Client: A leucine on one strand of the deaminase from a Marinimicrobia bacterium sits among nonpolar residues, with charged ones nearby. What does a nanobody need to cover that site?

The target sequence is: MTEKRNRVSWSEYFMNIAREVATRSTCDRKSVGAVIVRGKTILSTGYNGSIKGVEHCDDVGHEMENDHCVRTIHAEANAIVQAAKHGIRIEESEIYVTASPCYNCFKMIANSGINKIYFGEFYRDENVIELAKLLDIGLTDLSK

The starting nanobody is: EVQLVESGGGLVQAGGSLRLSCVASGIDIERVIMAWYRQPPGNERDWVATIFKDVIDYADSVKGRFTVSRDNAKNTLYLQMNSLEPEDTATYYCWDQLDKIWGQGTLVTVSS

Predicted starting complex, target first:
């Protein structure tokens, strides 16, 4: 009798991909990855990092405001911008992000027409939760 | 398939209390946004309360009188309603925001 094979759920599958995307992050404070999906098809990916053509935080140090690095673009924003760059429609899609989005990234996700957010690590932001409720956007905590 | 089943409604006198239950299947309510809504007779559904993780928010009209809780082992959402007023008379609905699923509702009637 062979052992029954366990297939990961679709949500864990895409979160695992987001974690792998995060390994390319150029920010040594926190590695974040994002994957945008529709109908089980990956539409775009992004990781937090420096603007293309600018030195990485790992090479030159962080520029800090209110204890946050401001030299880099967040994974969610990069995934959305990459979709825009390549002409890929992301309305009515889902985003998997390794850390729950900050308020600014949440607003970009909402205005892009993404309507479901899955995250691997929860960082409480009451403004994000309130706006998700108001806009009827799904939030799912996939942490273990 | 997600299903939500509300229960615990009934007739209660003003000033009384009721606890509503919403038993969920097909979804883990601990991980998603869940909410309570109510529909007064002849009116639209009004938001009552929302819960996500340990963050709970209430409509001003029920704040301090209603309490949301959940039992994760039973996958059940609760609405404890205290100091009920005739204006609280409505059919109460459980809402799964991820899947956009309503329960069937449970009627609460508050008599003066």
């Amino acid at each position: 009798m062979t052992e029954k094979r366990n297939r990961v759920s679709w949500s864990e599958y895409f979160m695992n991909i987001a974690r792998e995307v995060a390994t390319r992050s150029t920010c040594d404070r926190k590695s974040v990855g994002a994957v945008i999906v529709r109908g089980k098809t990956i539409l775009s990916t992004g990781y937090n990092g420096s603007i293309k053509g600018v030195e990485h935080c790992d090479d030159v140090g962080h520029e800090m405001e209110n204890d946050h690095c401001v030299r880099t673009i967040h994974a969610e924003a990069n995934a959305i911008v990459q979709a825009a760059k390549h002409g890929i429609r992301i309305e009515e899609s889902e985003i998997y992000v390794t850390a729950s989005p900050c308020y600014n990234c949440f607003k970009m996700i909402a205005n892009s027409g993404i309507n479901k957010i899955y995250f691997g690590e929860f960082y409480r932001d009451e403004n994000v939760i309130e706006l998700a409720k108001l806009l009827d956007i799904g939030l799912t905590d996939l942490s273990k | 398939e997600v299903q939500l089943v509300e229960s615990g409604g009934g007739l209660v006198q003003a000033g009384g209390s009721l606890r509503l239950s919403c038993v969920a299947s097909g979804i883990d309510i601990e991980r998603v946004i869940m909410a309570w809504y109510r529909q007064p007779p002849g009116n639209e559904r009004d938001w009552v309360a929302t819960i996500f993780k340990d963050v709970i928010d209430y409509a001003d009209s029920v704040k301090g009188r209603f309490t949301v809780s959940r039992d994760n082992a039973k996958n059940t959402l609760y609405l404890q309603m205290n100091s009920l007023e005739p204006e609280d008379t409505a059919t109460y609905y459980c809402w799964d925001q991820l899947d956009k699923i309503w329960g069937q509702g449970t009627l609460v009637t508050v008599s003066s």

Consultant: That is the target's Leu139, initially touched by the binder's Ile33 and Phe52. Every structure and outcome here is a model's prediction, plausible but unmeasured. Numbering is sequential along each chain, with no antibody scheme; residues mentioned from 116 upward are the target's, and the rest are the binder's.

Client: Is complex formation favoured or disfavoured by I33L/F52M?

Consultant: Favoured, in the prediction, and this mutant becomes the running best. In CDR1, residue 33 shifts from the target's Leu139 to Lys133. In CDR2, Met52 keeps Phe119, Ile129 and Leu139 but leaves Phe122, which the binder's Val55 picks up. Asp57 loses its salt bridge to Lys133. Flexible methionine may fit this patch better, though neither swap can be credited alone.

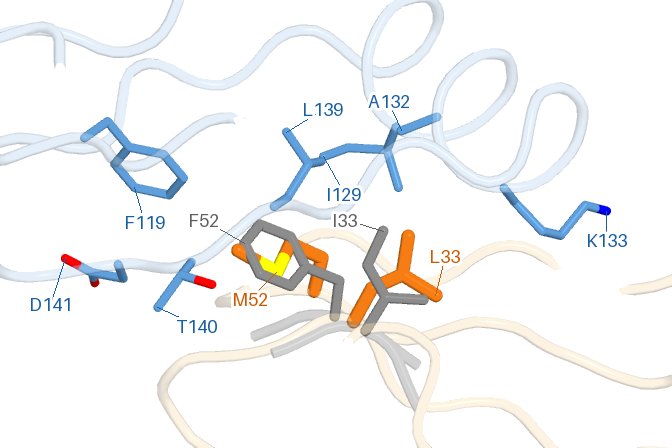
I33L/F52M, with old side chains gray, new ones orange, and target residues including Phe119, Ile129, Lys133 and Leu139 blue. Only one of the repeated predictions is pictured each time, with dashes for its possible hydrogen bonds; only those that persist from model to model count as bonds in the text.

Client: Does V55R favour binding or disfavour it?

Consultant: It is predicted to disfavour it strongly. Val55 in CDR2 rests against the target's Phe122, Arg124, Glu126 and Ile129, while the mutant has no reliable placement. A long cation probably fits poorly beside Arg124.

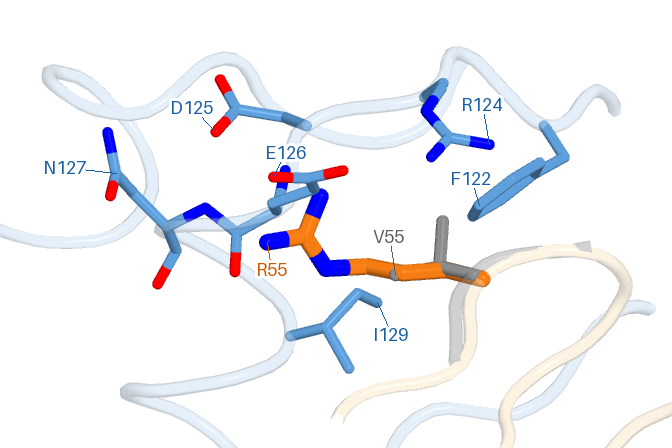
V55R overlaid on the earlier pose, near target Phe122, Arg124, Glu126 and Ile129.

Client: Consider D54L/K100R. Does it raise, lower or preserve binding?

Consultant: Lowers it sharply, as modelled. Asp54 in CDR2 forms a salt bridge with the target's Arg124, and Lys100 in CDR3 with Asp136. The mutant cannot be placed with confidence. Arginine retains its position's charge, so I suspect the lost aspartate, without proof.

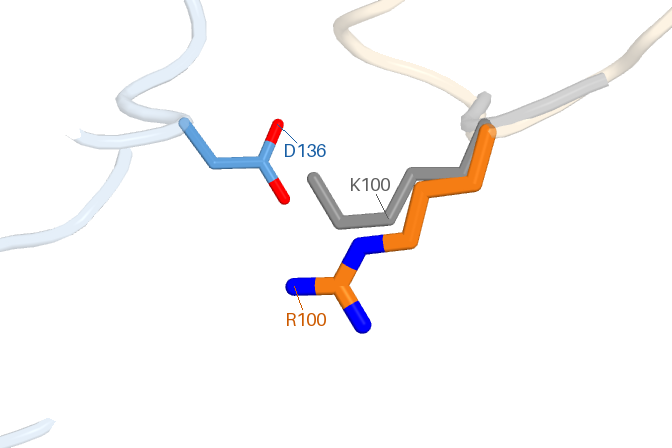
K100R overlaid on the earlier pose, beside target Asp136.

Client: Does R31L/Q97L give the target a stronger partner than the running best?

Consultant: No, a much weaker predicted partner, with no dependable pose. Arg31 in CDR1 hydrogen-bonds to the target backbone at Asp141 and Ser143, and Gln97 in CDR3 at Ala132 and Ile137. Leucine side chains cannot hydrogen-bond, which may explain the loss.

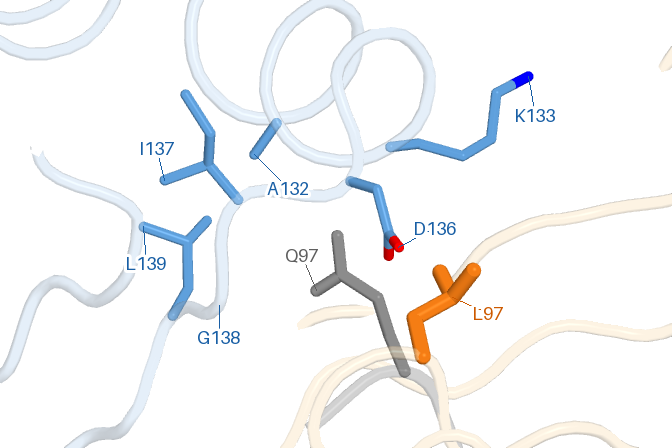
Q97L overlaid on the earlier pose, near target Ala132, Asp136 and Ile137.

Client: Is complex formation favoured or disfavoured by D57L?

Consultant: Favoured, as computed, making this the running best. Asp57 in CDR2 has no stable contact, whereas leucine lies against the target's Ile129 and Glu130. The binder's Leu33 also moves from Lys133 to Leu139, pairing backbone to backbone. The gain plausibly comes from covering nonpolar helix surface and removing a negative charge near Glu130.

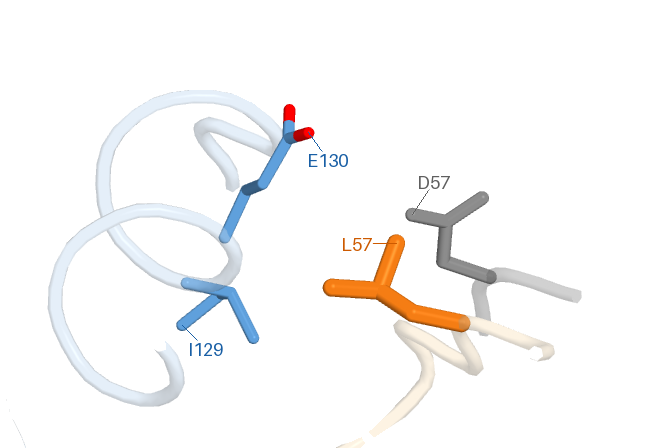
D57L beside target Ile129 and Glu130.

Client: Does D54V/Q97D favour binding or disfavour it?

Consultant: Disfavours it heavily in the model, leaving the pose uncertain. Valine cannot keep Asp54's salt bridge to the target's Arg124. Aspartate at 97 lacks glutamine's hydrogen-bond donor and would bring like charge near Asp136. Either could be responsible.

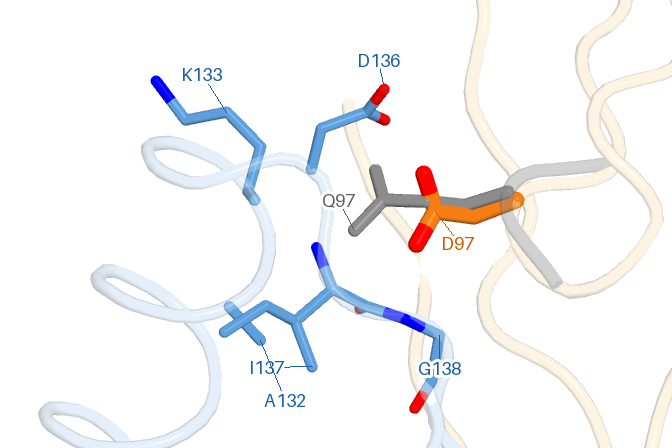
Q97D overlaid on the earlier pose, near target Ala132, Asp136 and Ile137.

Client: Consider L33D/M52F. Does it raise, lower or preserve binding?

Consultant: Lowers predicted binding greatly. Asp33 keeps the backbone pairing with the target's Leu139, adds a hydrogen bond there and touches Gly138. Phe52 regains Phe122 but leaves Thr140. These contacts don't explain the drop; burying a charge beside Leu139 might.

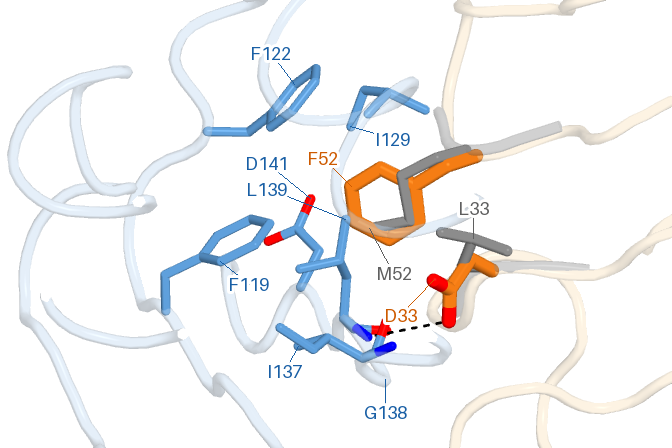
L33D/M52F among target Phe119, Phe122, Gly138 and Leu139.

Client: Would R31G/L33V make a stronger partner than the running best?

Consultant: No, a far weaker one is predicted, without a trustworthy pose. Arg31 and Leu33 pair their backbones with the target's Asp141 and Leu139. Glycine may loosen that stretch of CDR1, and the shorter valine may cover Leu139 less well.

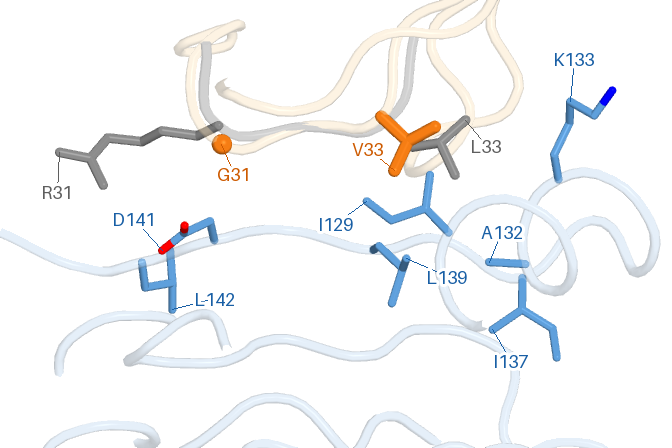
R31G/L33V near target Ile129, Leu139 and Asp141.

Client: Is complex formation favoured or disfavoured by V32I/L98V?

Consultant: Favoured in the model, so both swaps join the running best. Ile32 in CDR1 touches the target's Thr140, as valine does. In CDR3, Val98 trades packing against Lys116 for a hydrogen bond from its own backbone, keeps Gly138 and reaches Leu139. These branched side chains may sit better along the strand, but their separate shares are unknown.

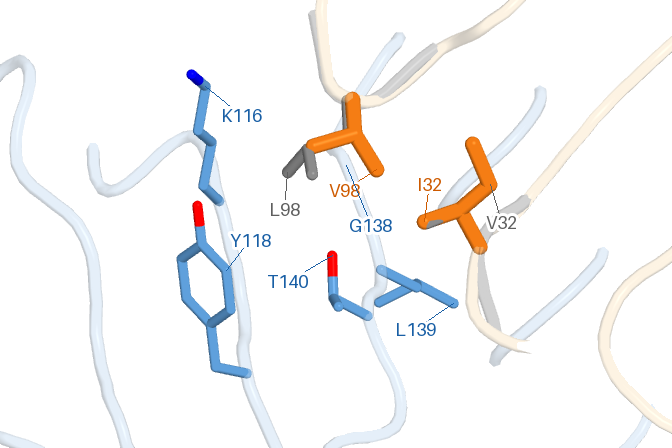
V32I/L98V beside target Lys116, Gly138, Leu139 and Thr140.

Client: Does I32T/L33I favour binding or disfavour it?

Consultant: Neither, it seems from the prediction, and the running best stands. Thr32 leaves the target's Thr140 and only grazes Leu139. Ile33 retains both packing and backbone pairing with Leu139 and adds Gly138. A small loss and gain may cancel.

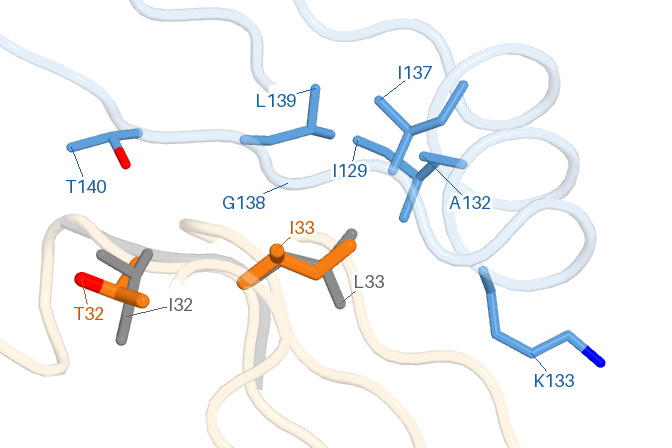
I32T/L33I near target Gly138, Leu139 and Thr140.

Client: Consider K53I/V55Q. Does it raise, lower or preserve binding?

Consultant: Lowers it steeply in the prediction, with no convincing placement. In CDR2, Lys53 lies against the target's Phe122 and pairs with Asp141, while Val55 touches Arg124, Glu126 and Ile129. Losing the positive charge could hurt, as could putting a polar amide by Ile129.

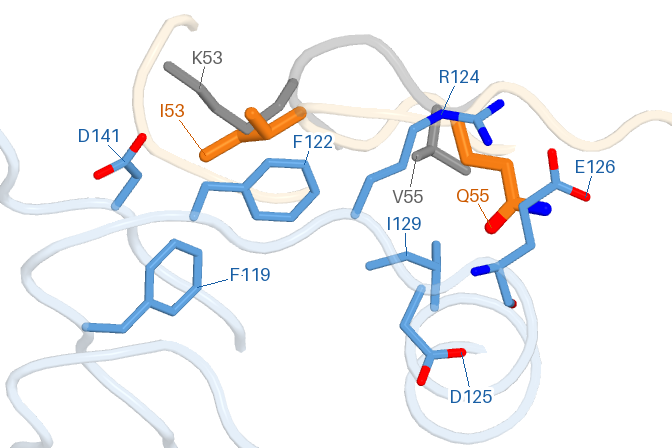
K53I/V55Q overlaid on the earlier pose, near target Phe122, Arg124, Ile129 and Asp141.

Client: Does L57R/V98P give the target a stronger partner?

Consultant: No, a much weaker one, as modelled. Arg57 gains a salt bridge with the target's Glu130 but gives up leucine's packing against Ile129 and Glu130. Pro98 keeps Gly138, losing Leu139 and the hydrogen bond to Lys116. The new charge pair apparently cannot compensate, though this mutant alone doesn't separate the swaps.

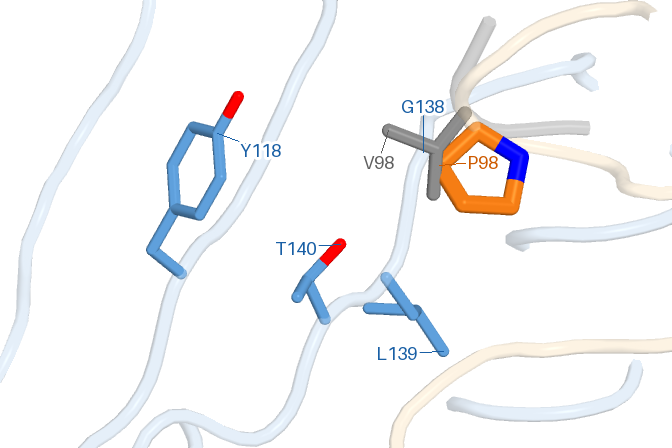
V98P near target Tyr118, Gly138 and Leu139.

Client: Is complex formation favoured or disfavoured by L33T?

Consultant: Disfavoured, as computed. Thr33 holds the backbone hydrogen bond with the target's Leu139 but loses the packing there, and the binder's Thr50 and Gln97 lose contact with Lys133 and Asp136 respectively. This suggests that nonpolar coverage at 33 matters beyond the backbone pairing.

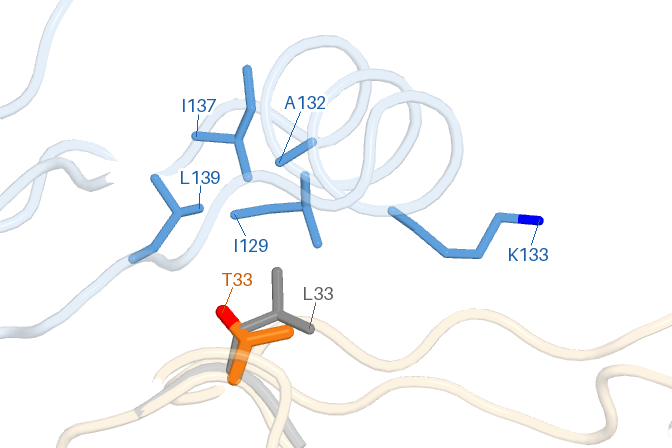
L33T among target Ile129, Ala132 and Leu139.

Client: Does L33F/W95F favour binding or disfavour it?

Consultant: Strongly disfavours it, by prediction. Phe33 keeps the target's Leu139 and adds Ile129, Ala132 and Lys133. In CDR3, Trp95 just brushes Asp136, and Phe95 has no lasting contact. The added contacts don't account for a decline; the ring at 33 may crowd the helix, or tryptophan may support the binder's own structure.

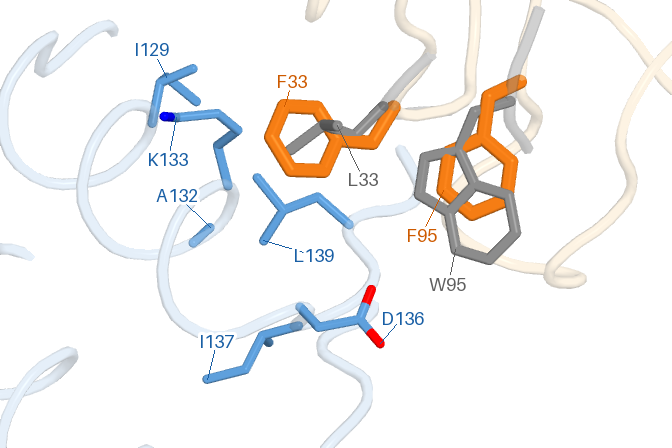
L33F/W95F near target Ala132, Lys133, Asp136 and Leu139.

Client: Consider K53Y. Does it raise, lower or preserve binding?

Consultant: Lowers expected binding by a wide margin. Tyrosine still touches the target's Phe122 and Asp141, but a hydrogen bond replaces the salt bridge. The binder's Met52 also loses Ile129 and Thr140. Although Arg31 now forms a salt bridge with Asp141, it seems a poor substitute for the charge at 53.

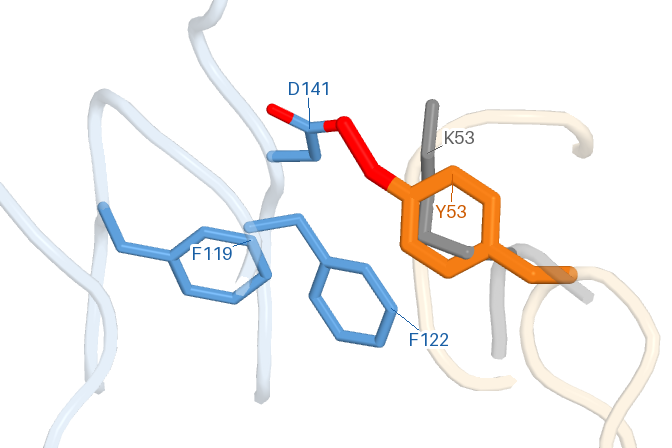
K53Y beside target Phe119, Phe122 and Asp141.

Client: Would Q97G make a stronger partner than the running best?

Consultant: No, a weaker one in the model. Gln97 hydrogen-bonds to the target backbone at Ala132 and Ile137 and leans on Asp136 and Ile137. Glycine merely skims Gly138, so glutamine's side chain appears to be a useful anchor at the helix's end.

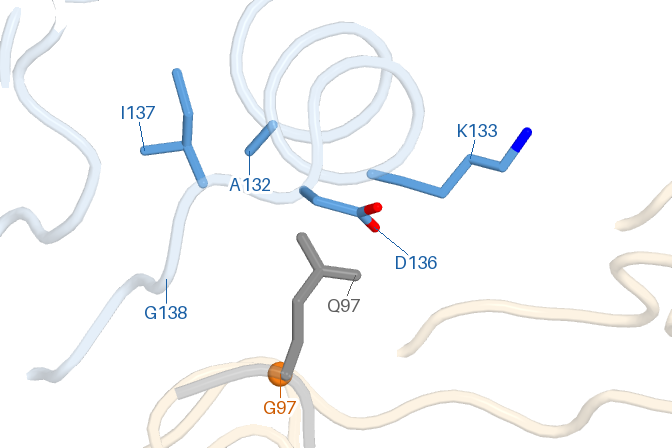
Q97G near target Ala132, Asp136, Ile137 and Gly138.

Client: Is complex formation favoured or disfavoured by L33I/L57K?

Consultant: Greatly disfavoured, as predicted. Ile33 touches the target's Ile129, Lys133 and Leu139 but loses the backbone pairing. Lys57 leaves Ile129 and scarcely reaches Glu130. Since isoleucine is tolerated in I32T/L33I, lysine is the likelier cause.

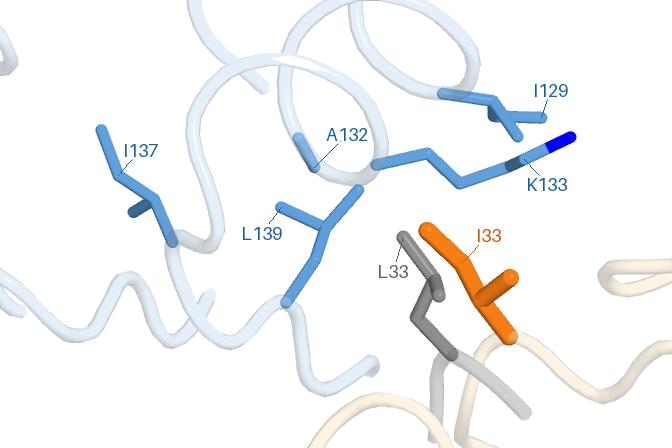
L33I among target Ile129, Lys133 and Leu139.

Client: Does V98P alone favour binding or disfavour it?

Consultant: Neither, it seems; predicted binding is about level, and the running best keeps valine. Proline retains the target's Gly138 while giving up Leu139 and the Lys116 hydrogen bond, so those contacts look dispensable. That points to arginine as the main liability in L57R/V98P.

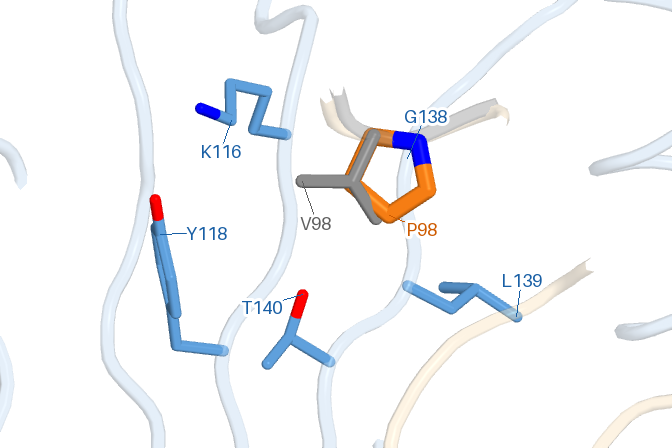
V98P beside target Lys116, Gly138 and Leu139.

Client: Which design comes out best overall?

Consultant: The one carrying V32I/I33L/F52M/D57L/L98V. It is predicted to be far better than the start, with a confidently modelled interface.

Its sequence is: EVQLVESGGGLVQAGGSLRLSCVASGIDIERILMAWYRQPPGNERDWVATIMKDVILYADSVKGRFTVSRDNAKNTLYLQMNSLEPEDTATYYCWDQVDKIWGQGTLVTVSS

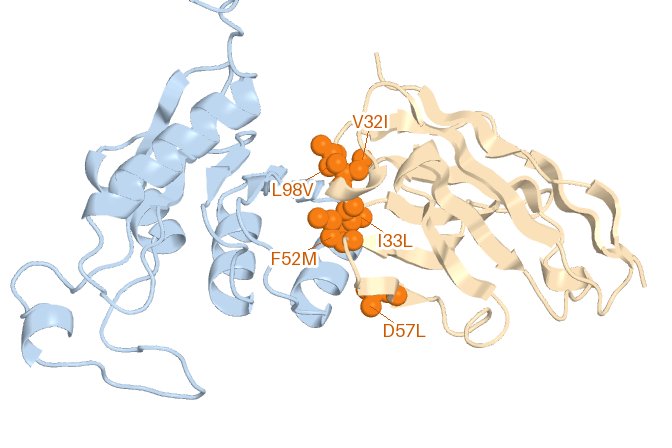
The whole final complex, with the target pale blue, the binder pale orange, and side chains that differ from the start as orange spheres.

Client: So what does this target want from a binder?

Consultant: The predictions favour a nonpolar centre over the target's Phe119, Ile129 and Leu139, supplied by the binder's Leu33, Met52, Val55 and Leu57. Of these, Leu57 is the one gain shown by a lone swap. They also favour backbone pairing from binder positions 31 and 33 to the target's Asp141 and Leu139.

Around that centre, they favour a positive Lys53 facing the target's Asp141 and a Gln97 amide reaching the backbone of Ala132 and Ile137. The binder's Arg31 and the salt bridges from Asp54 to Arg124 and Lys100 to Asp136 look worth keeping, though that evidence comes only from paired swaps. Positions 32 and 98 seem more forgiving.

The predictions argue against charge at 57, arginine at 55, tyrosine at 53, glycine at 97, and polar or possibly bulky residues at 33. An extra contact or salt bridge is no assurance of a better design when it displaces nonpolar packing.